Designing a minibinder against a Mycobacteroides 13E12 repeat family protein

The target is a 13E12 repeat family protein from Mycobacteroides, and the sequence used may be just one domain of it.

Target sequence: MSSIEVLEASVDAFCAESVEMTASEAVTVMARLEVVQRRLSSRGTGLIPMVTSQASPVELGGTSYADVLSRRLHISKGAARRASPTPNN

The site is mostly helical. It runs along the target from A23 to T52 and also takes in Y65, A66, L69, L73 and the loop from H74 to K77. The binder has 92 residues and meets the site with its first two helices.

Starting binder: SREEEVSNLMFDYMIDQLNARAARHEFWADKLAPLGNPEFLRVLERLVETLKRDFEALERAVEASNATPEVRRGLEALRRRVEALVREVEAS

Structure prediction before any mutation:
Amino acid sequence: MSSIEVLEASVDAFCAESVEMTASEAVTVMARLEVVQRRLSSRGTGLIPMVTSQASPVELGGTSYADVLSRRLHISKGAARRASPTPNN
Amino acid sequence: SREEEVSNLMFDYMIDQLNARAARHEFWADKLAPLGNPEFLRVLERLVETLKRDFEALERAVEASNATPEVRRGLEALRRRVEALVREVEAS
Repeated sequence: MSSIEVLEASVDAFCAESVEMTASEAVTVMARLEVVQRRLSSRGTGLIPMVTSQASPVELGGTSYADVLSRRLHISKGAARRASPTPNN
Repeated sequence: SREEEVSNLMFDYMIDQLNARAARHEFWADKLAPLGNPEFLRVLERLVETLKRDFEALERAVEASNATPEVRRGLEALRRRVEALVREVEAS
């Protein structure tokens, strides 16, 4: 079982276990979960150059790296939304 | 250039991730901090401080690069958001 498959299984177990908690337990878990998410985001950022240094957009089936990443990973080009003057929701 | 394109993709991703973190910390500051749990308040302060440091590191990386206007606008909006959150937490 690869490390990413182990991680996925652990997330499934966590979600199943975390449906009933006291407020104190939930605060502790929320804090630790934030640290885990920060670590995962850092790893995800690091994967981008690994992709772009080893394959062209055409080899990945897209017209640009932005095209590949948004289609495959659903990464929002949030610049357009951040540029909206007043997103009232 | 290819290097600039990759950098801007990484900046967009990092800005999105920091916005998501800021939103969660804002929820905690608005809804949970008023409950007055001292351990929670200490944790929130530490998390917001870490968010501020991560934002400042991103800001330095963007300033050292030839980032697009879209990335720069997103960074400025995020700066205002992080600064407001720090003030909110310090006031609580």

All structures and outcomes here are computational predictions, and none comes from an experiment. Mutations are always in the binder, and each design is made from, and compared with, the best design so far.

1. What does M14Q+A20R+V43M do to the starting design? Result: Predicted affinity rises, and all three mutations are carried forward. Binder V43 touches only target A31, whereas the longer M43 also reaches V27 and M30. R20 hydrogen-bonds to the backbone of target H74, where alanine had no stable contact, and Q14 keeps methionine's contact with target T45. The wider nonpolar coverage and the new hydrogen bond are both plausible contributors, but their effects cannot be separated.

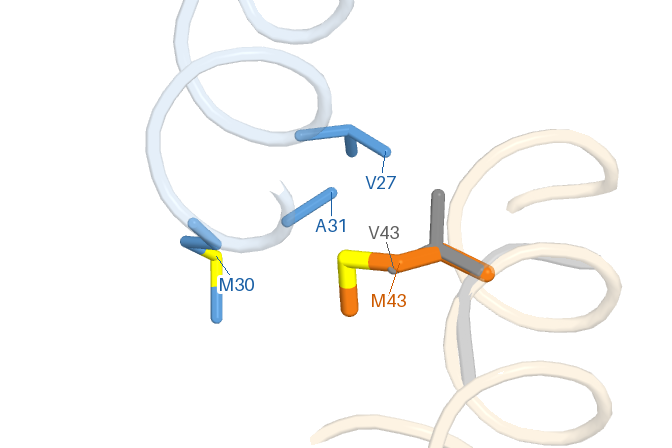
V43M with target V27, M30 and A31, the old binder laid onto the new pose; the old side chain is gray, the new one orange and the target's residues blue. These views use one predicted model apiece and draw its polar contacts as dashes; the discussion ignores those that don't recur across predictions.

2. How does R24V, in the first helix, fare? Result: The mutation is predicted to be very harmful and is dropped. Binder R24 forms a salt bridge with target E34 and a hydrogen bond with Q37, and the short, nonpolar valine makes neither. Binder R21 picks up a salt bridge to E34, but this apparently cannot replace what R24 supplies.

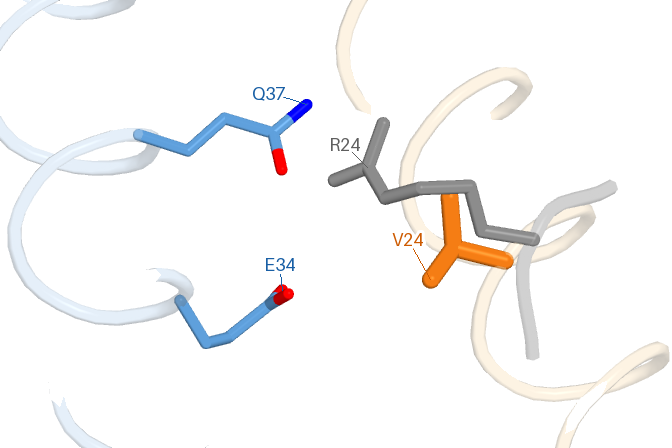
R24V with target E34 and Q37.

3. What follows from L47Y, in the second helix? Result: Predicted affinity falls, so leucine stays. Binder L47 rests against target E34. Tyrosine keeps that contact, adds A31 and V35, and hydrogen-bonds to the A31 backbone. These contacts do not explain the loss, and they show that touching more of the target need not improve a design.

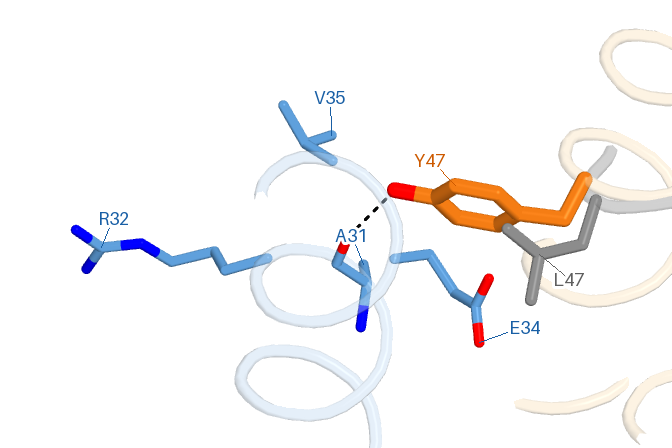
L47Y with target A31, R32, E34 and V35.

4. What is the effect of E5Y+D16Y+E39D? Result: The set is predicted to be harmless but brings no gain, and it is not kept. Y5 gains a contact with target Y65, while Y16 touches target I75 as aspartate did. The shorter D39 gives up glutamate's hydrogen bond to target S24 and meets V27 instead. These changes may each matter little, or they may cancel.

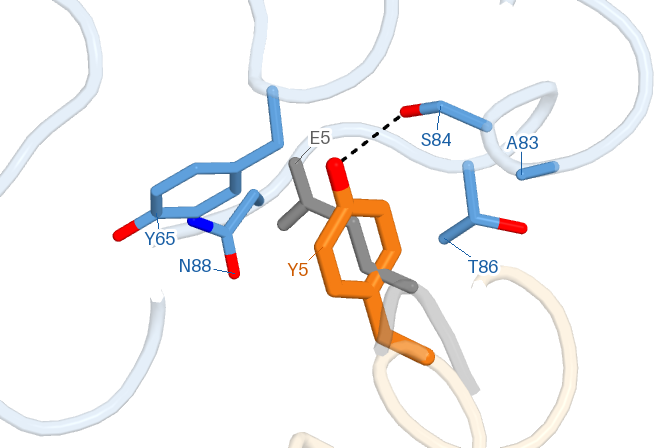
E5Y with target Y65, A83, S84, T86 and N88.

5. How does the binder respond to L9D+Q14K+D54E? Result: Predicted affinity falls sharply, and the design is discarded. No reliable bound arrangement emerges, so only the old contacts can be read: binder L9 against target Y65 and A66, Q14 against T45, and D54 in a salt bridge with R38. Placing a charge on leucine's nonpolar patch is a likely cost, though the other mutations may share the blame.

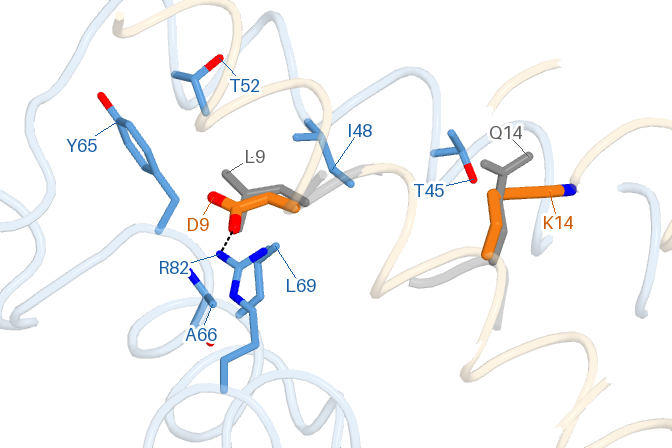
L9D and Q14K with target residues including T45, Y65, A66 and L69.

6. Where does V6A+Q14R+W28K lead? Result: Predicted affinity is essentially unchanged, and the best design so far stands. Binder position 6 trades target P49 for T52, and R14 still touches T45. K28 keeps tryptophan's contact with target M30 and forms a salt bridge with E34, perhaps making up for the lost ring. Position 14 accepts a positive charge here, which makes Q14K a weaker suspect in design 5.

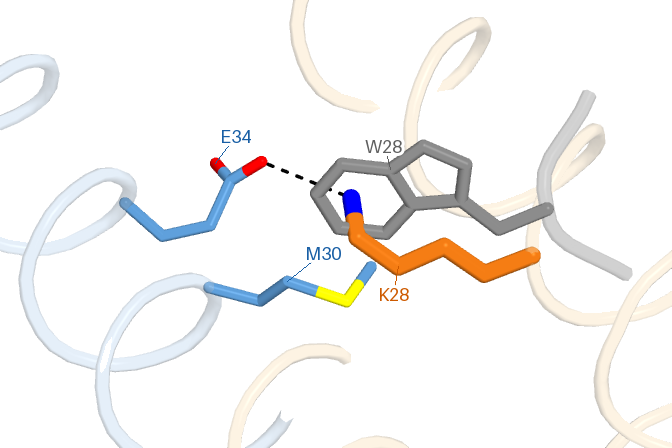
W28K with target M30 and E34.

7. What happens with H25Y, in the first helix? Result: This mutation is predicted to be helpful and joins the best design so far. Binder H25 lies against target E34. Tyrosine preserves that contact and adds a hydrogen bond to the same residue. As nothing else is mutated, the gain belongs to Y25, probably because its hydroxyl can reach the carboxylate.

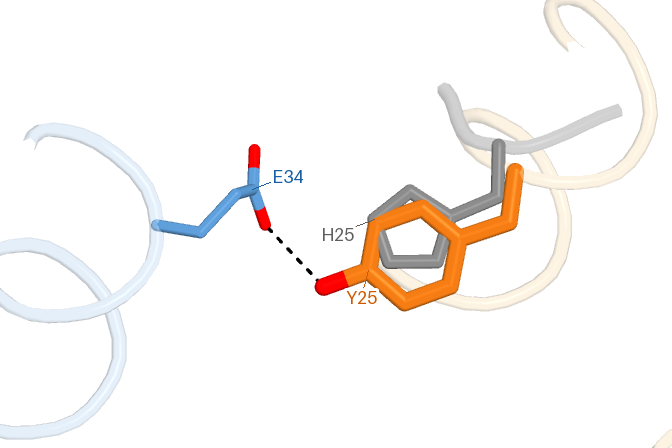
H25Y with target E34.

8. What does Y13R+R21A+L47D do? Result: The combination is predicted to be very harmful and is set aside. Binder Y13 covers target G44, T45 and I48, but arginine retains only T45. A21 removes an awkward pairing of positive charges with target R38, along with the contact itself. D47 gains a salt bridge to R38 but sits near the negative E34, and binder R20 loses its backbone hydrogen bond. Lost packing and new repulsion probably outweigh the gains.

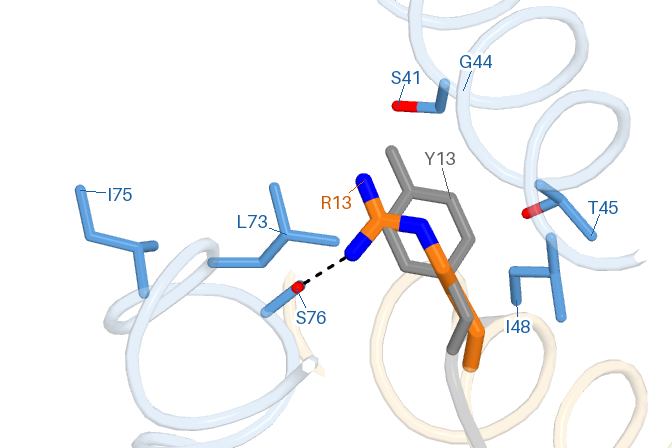
Y13R with target residues including G44, T45 and I48.

9. How does V6L+D16Y+R20Q compare? Result: Predicted affinity falls, and none of it is kept. The binder shifts on the target. L6 touches target I48 as well as P49, Y16 stays on I75, and Q20 lacks arginine's hydrogen bond to the H74 backbone. Since D16Y was tolerated in design 4, the lost bond or the extra bulk at position 6 is the likelier cause.

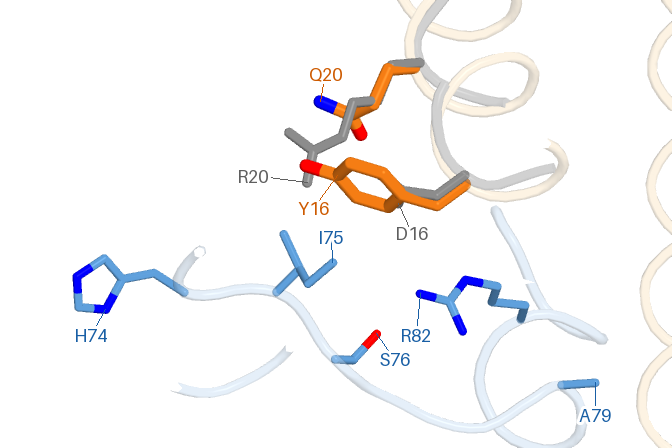
D16Y and R20Q with target H74, I75, S76, A79 and R82.

10. What comes of F40R+L47K+E70D? Result: A large fall in predicted affinity rules this design out. R40 still meets target V27, but offers that nonpolar residue a charged side chain in place of a ring. K47 adds a hydrogen bond to the target A31 backbone, much as tyrosine did, without a salt bridge to E34. Binder position 70, in the third helix, only grazes the target either way. Binder R20 and E39 also lose their hydrogen bonds, so the damage may be spread widely.

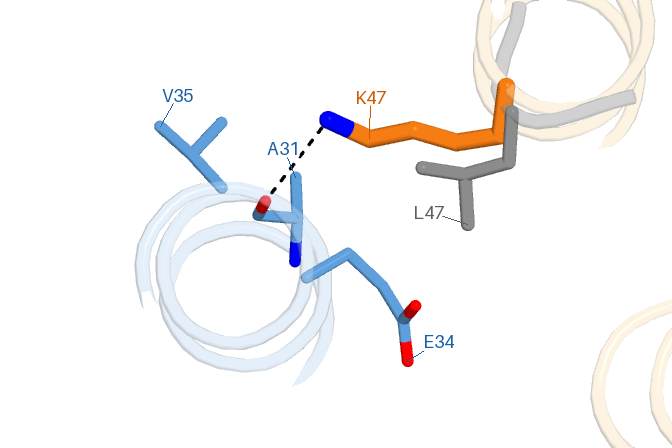
L47K with target A31, E34 and V35.

11. How does Y13S+Q14H+R24L turn out? Result: The mutations are predicted to be very harmful together and are dropped. The complex cannot be modelled with confidence. The design gives up the binder Y13 ring over target G44, T45 and I48, alters the Q14 contact with T45, and removes the R24 salt bridge to E34. Design 2 suggests that losing R24 could be enough for a large fall.

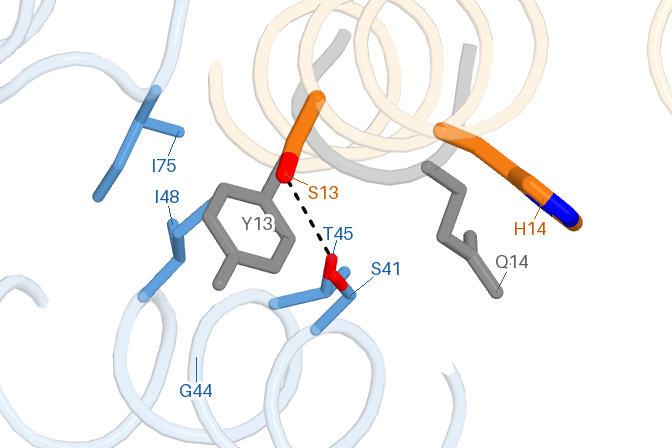
Y13S and Q14H with target S41, G44, T45, I48 and I75.

12. What is the outcome of E5R+L9F+W28Q? Result: Predicted affinity falls steeply, so the best design so far remains. R5 settles against target Y65, and F9 adds T52 to leucine's contacts with I48, Y65 and L69. However, binder V6 loses target P49 and binder M10 loses T45, perhaps because the ring crowds its neighbours. Q28 only brushes target M30 and E34, supplying neither tryptophan's packing nor lysine's salt bridge.

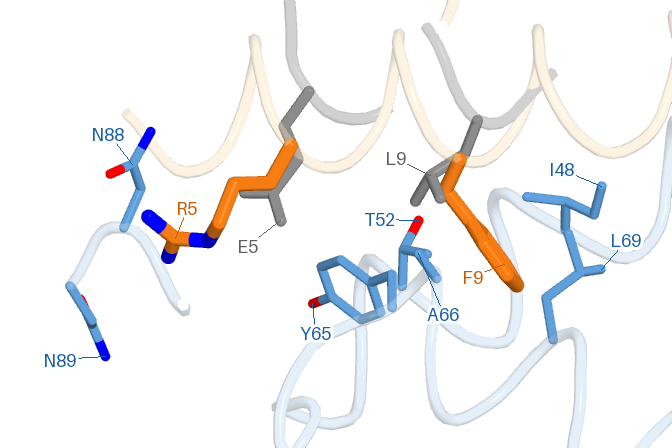
L9F and E5R with target residues including I48, T52, Y65 and L69.

13. What does E88R, in the third helix, do? Result: It is predicted to be harmless, with no real gain, and is not adopted. Neither side chain has a lasting contact with the target, which is probably why reversing the charge matters so little.

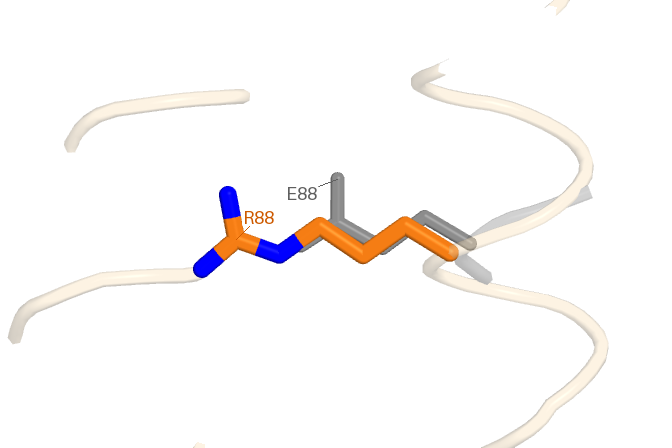
E88R, with no target residue close enough to be drawn.

14. How does R2S+R21V+R24N fare? Result: Predicted affinity falls a long way, and the design is discarded. No dependable complex is obtained. Previously, binder R2 hydrogen-bonded to the target T52 backbone, R21 lay against R38, and R24 paired with E34. Asparagine is polar but short and uncharged, so the missing salt bridge is again a likely cause, though not an isolated one.

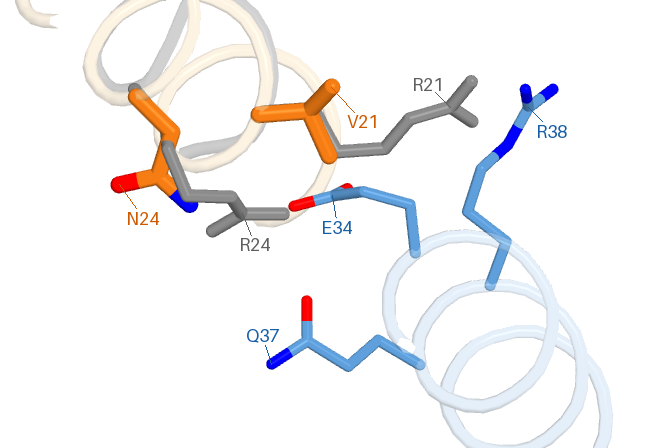
R21V and R24N with target E34, Q37 and R38.

15. What follows from V6I+E39M+E70R? Result: The set is predicted to be harmful and is left behind. I6 touches target P49 as valine does, and R70 loses glutamate's faint contact with the target. M39 lies against target S24 and V27 but cannot keep the hydrogen bond to S24. Design 4 tolerated losing that bond, so the contacts offer no clear explanation.

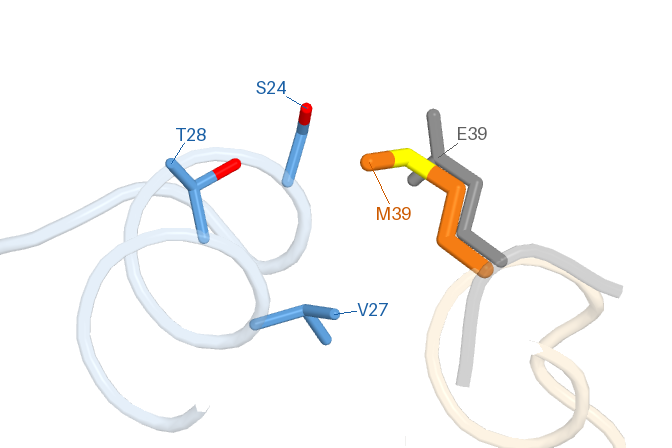
E39M with target S24, V27 and T28.

16. What is the effect of R2M+D12I+F27H? Result: Predicted affinity rises, and all three mutations are kept. M2 exchanges arginine's hydrogen bond to the target T52 backbone for packing against T52 and Y65. I12 lightly touches target I75, where aspartate had no stable contact, and binder position 27 stays out of contact. Nonpolar side chains may suit this end of the site, although no single mutation can take the credit.

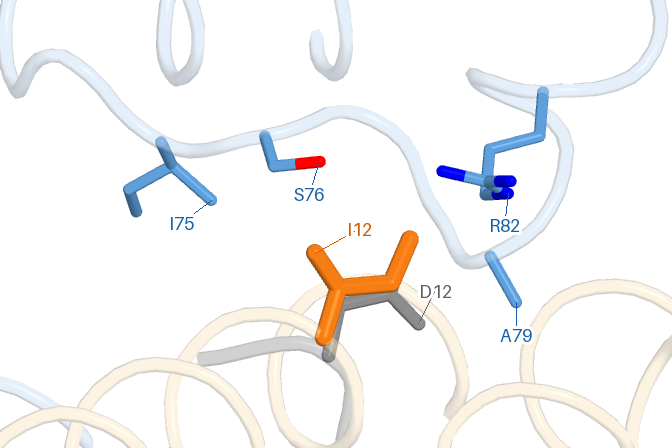
D12I with target I75, S76, A79 and R82.

17. What happens with I12E+F40D+L47V? Result: This design is predicted to be very harmful to binding and is not kept. E12 loses the light touch on target I75. Binder F40 covers target V27 and M30, whereas D40 only grazes V27, and V47 still meets E34. The binder shifts, and its M43 loses target M30 while its Y13 loses L73. Replacing nonpolar cover with charge is a plausible cause.

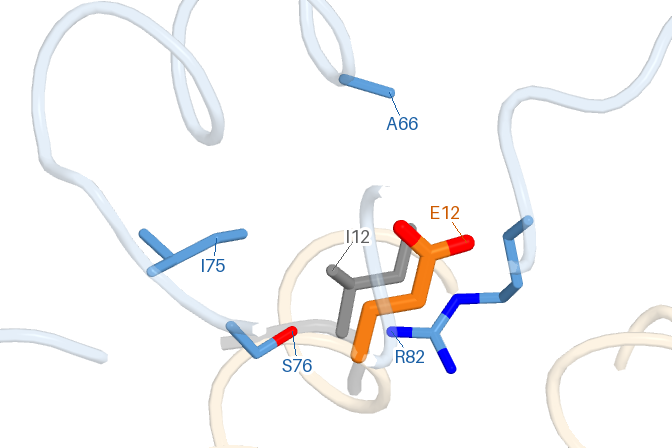
I12E with target A66, I75, S76 and R82.

The best overall is design 16, which carries R2M+D12I+M14Q+A20R+H25Y+F27H+V43M. Its predicted affinity is far above that of the starting design, and its interface is modelled with confidence.

Final binder: SMEEEVSNLMFIYQIDQLNRRAARYEHWADKLAPLGNPEFLRMLERLVETLKRDFEALERAVEASNATPEVRRGLEALRRRVEALVREVEAS

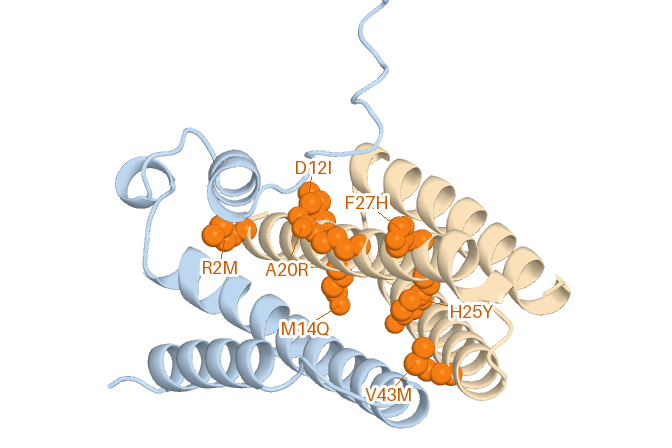
The whole final complex, with the target pale blue, the binder pale orange and the side chains that differ from the start as orange spheres.

The predictions favor a polar centre between two largely nonpolar patches. The firmest evidence, from single mutations, lies around target E34: binder position 24 wants arginine for its salt bridge, position 25 does better with a hydrogen-bonding tyrosine than with histidine, and position 47 prefers leucine to tyrosine. Binder W28 also lies here, with lysine a possible alternative. Further polar links join binder Q17 to target S41, R20 to the H74 backbone and D54 to R38.

The evidence for the patches comes from combined mutations and is less certain. Binder M2, V6, L9, M10 and Y13 cover the target surface around T45, I48, P49, T52 and Y65, while binder F40 and M43 cover target V27, M30 and A31. The predictions favor keeping these side chains nonpolar or aromatic, and avoiding charge at binder positions 9, 13, 40 and 47, extra bulk at 6, 9 and 47, and above all the loss of R24.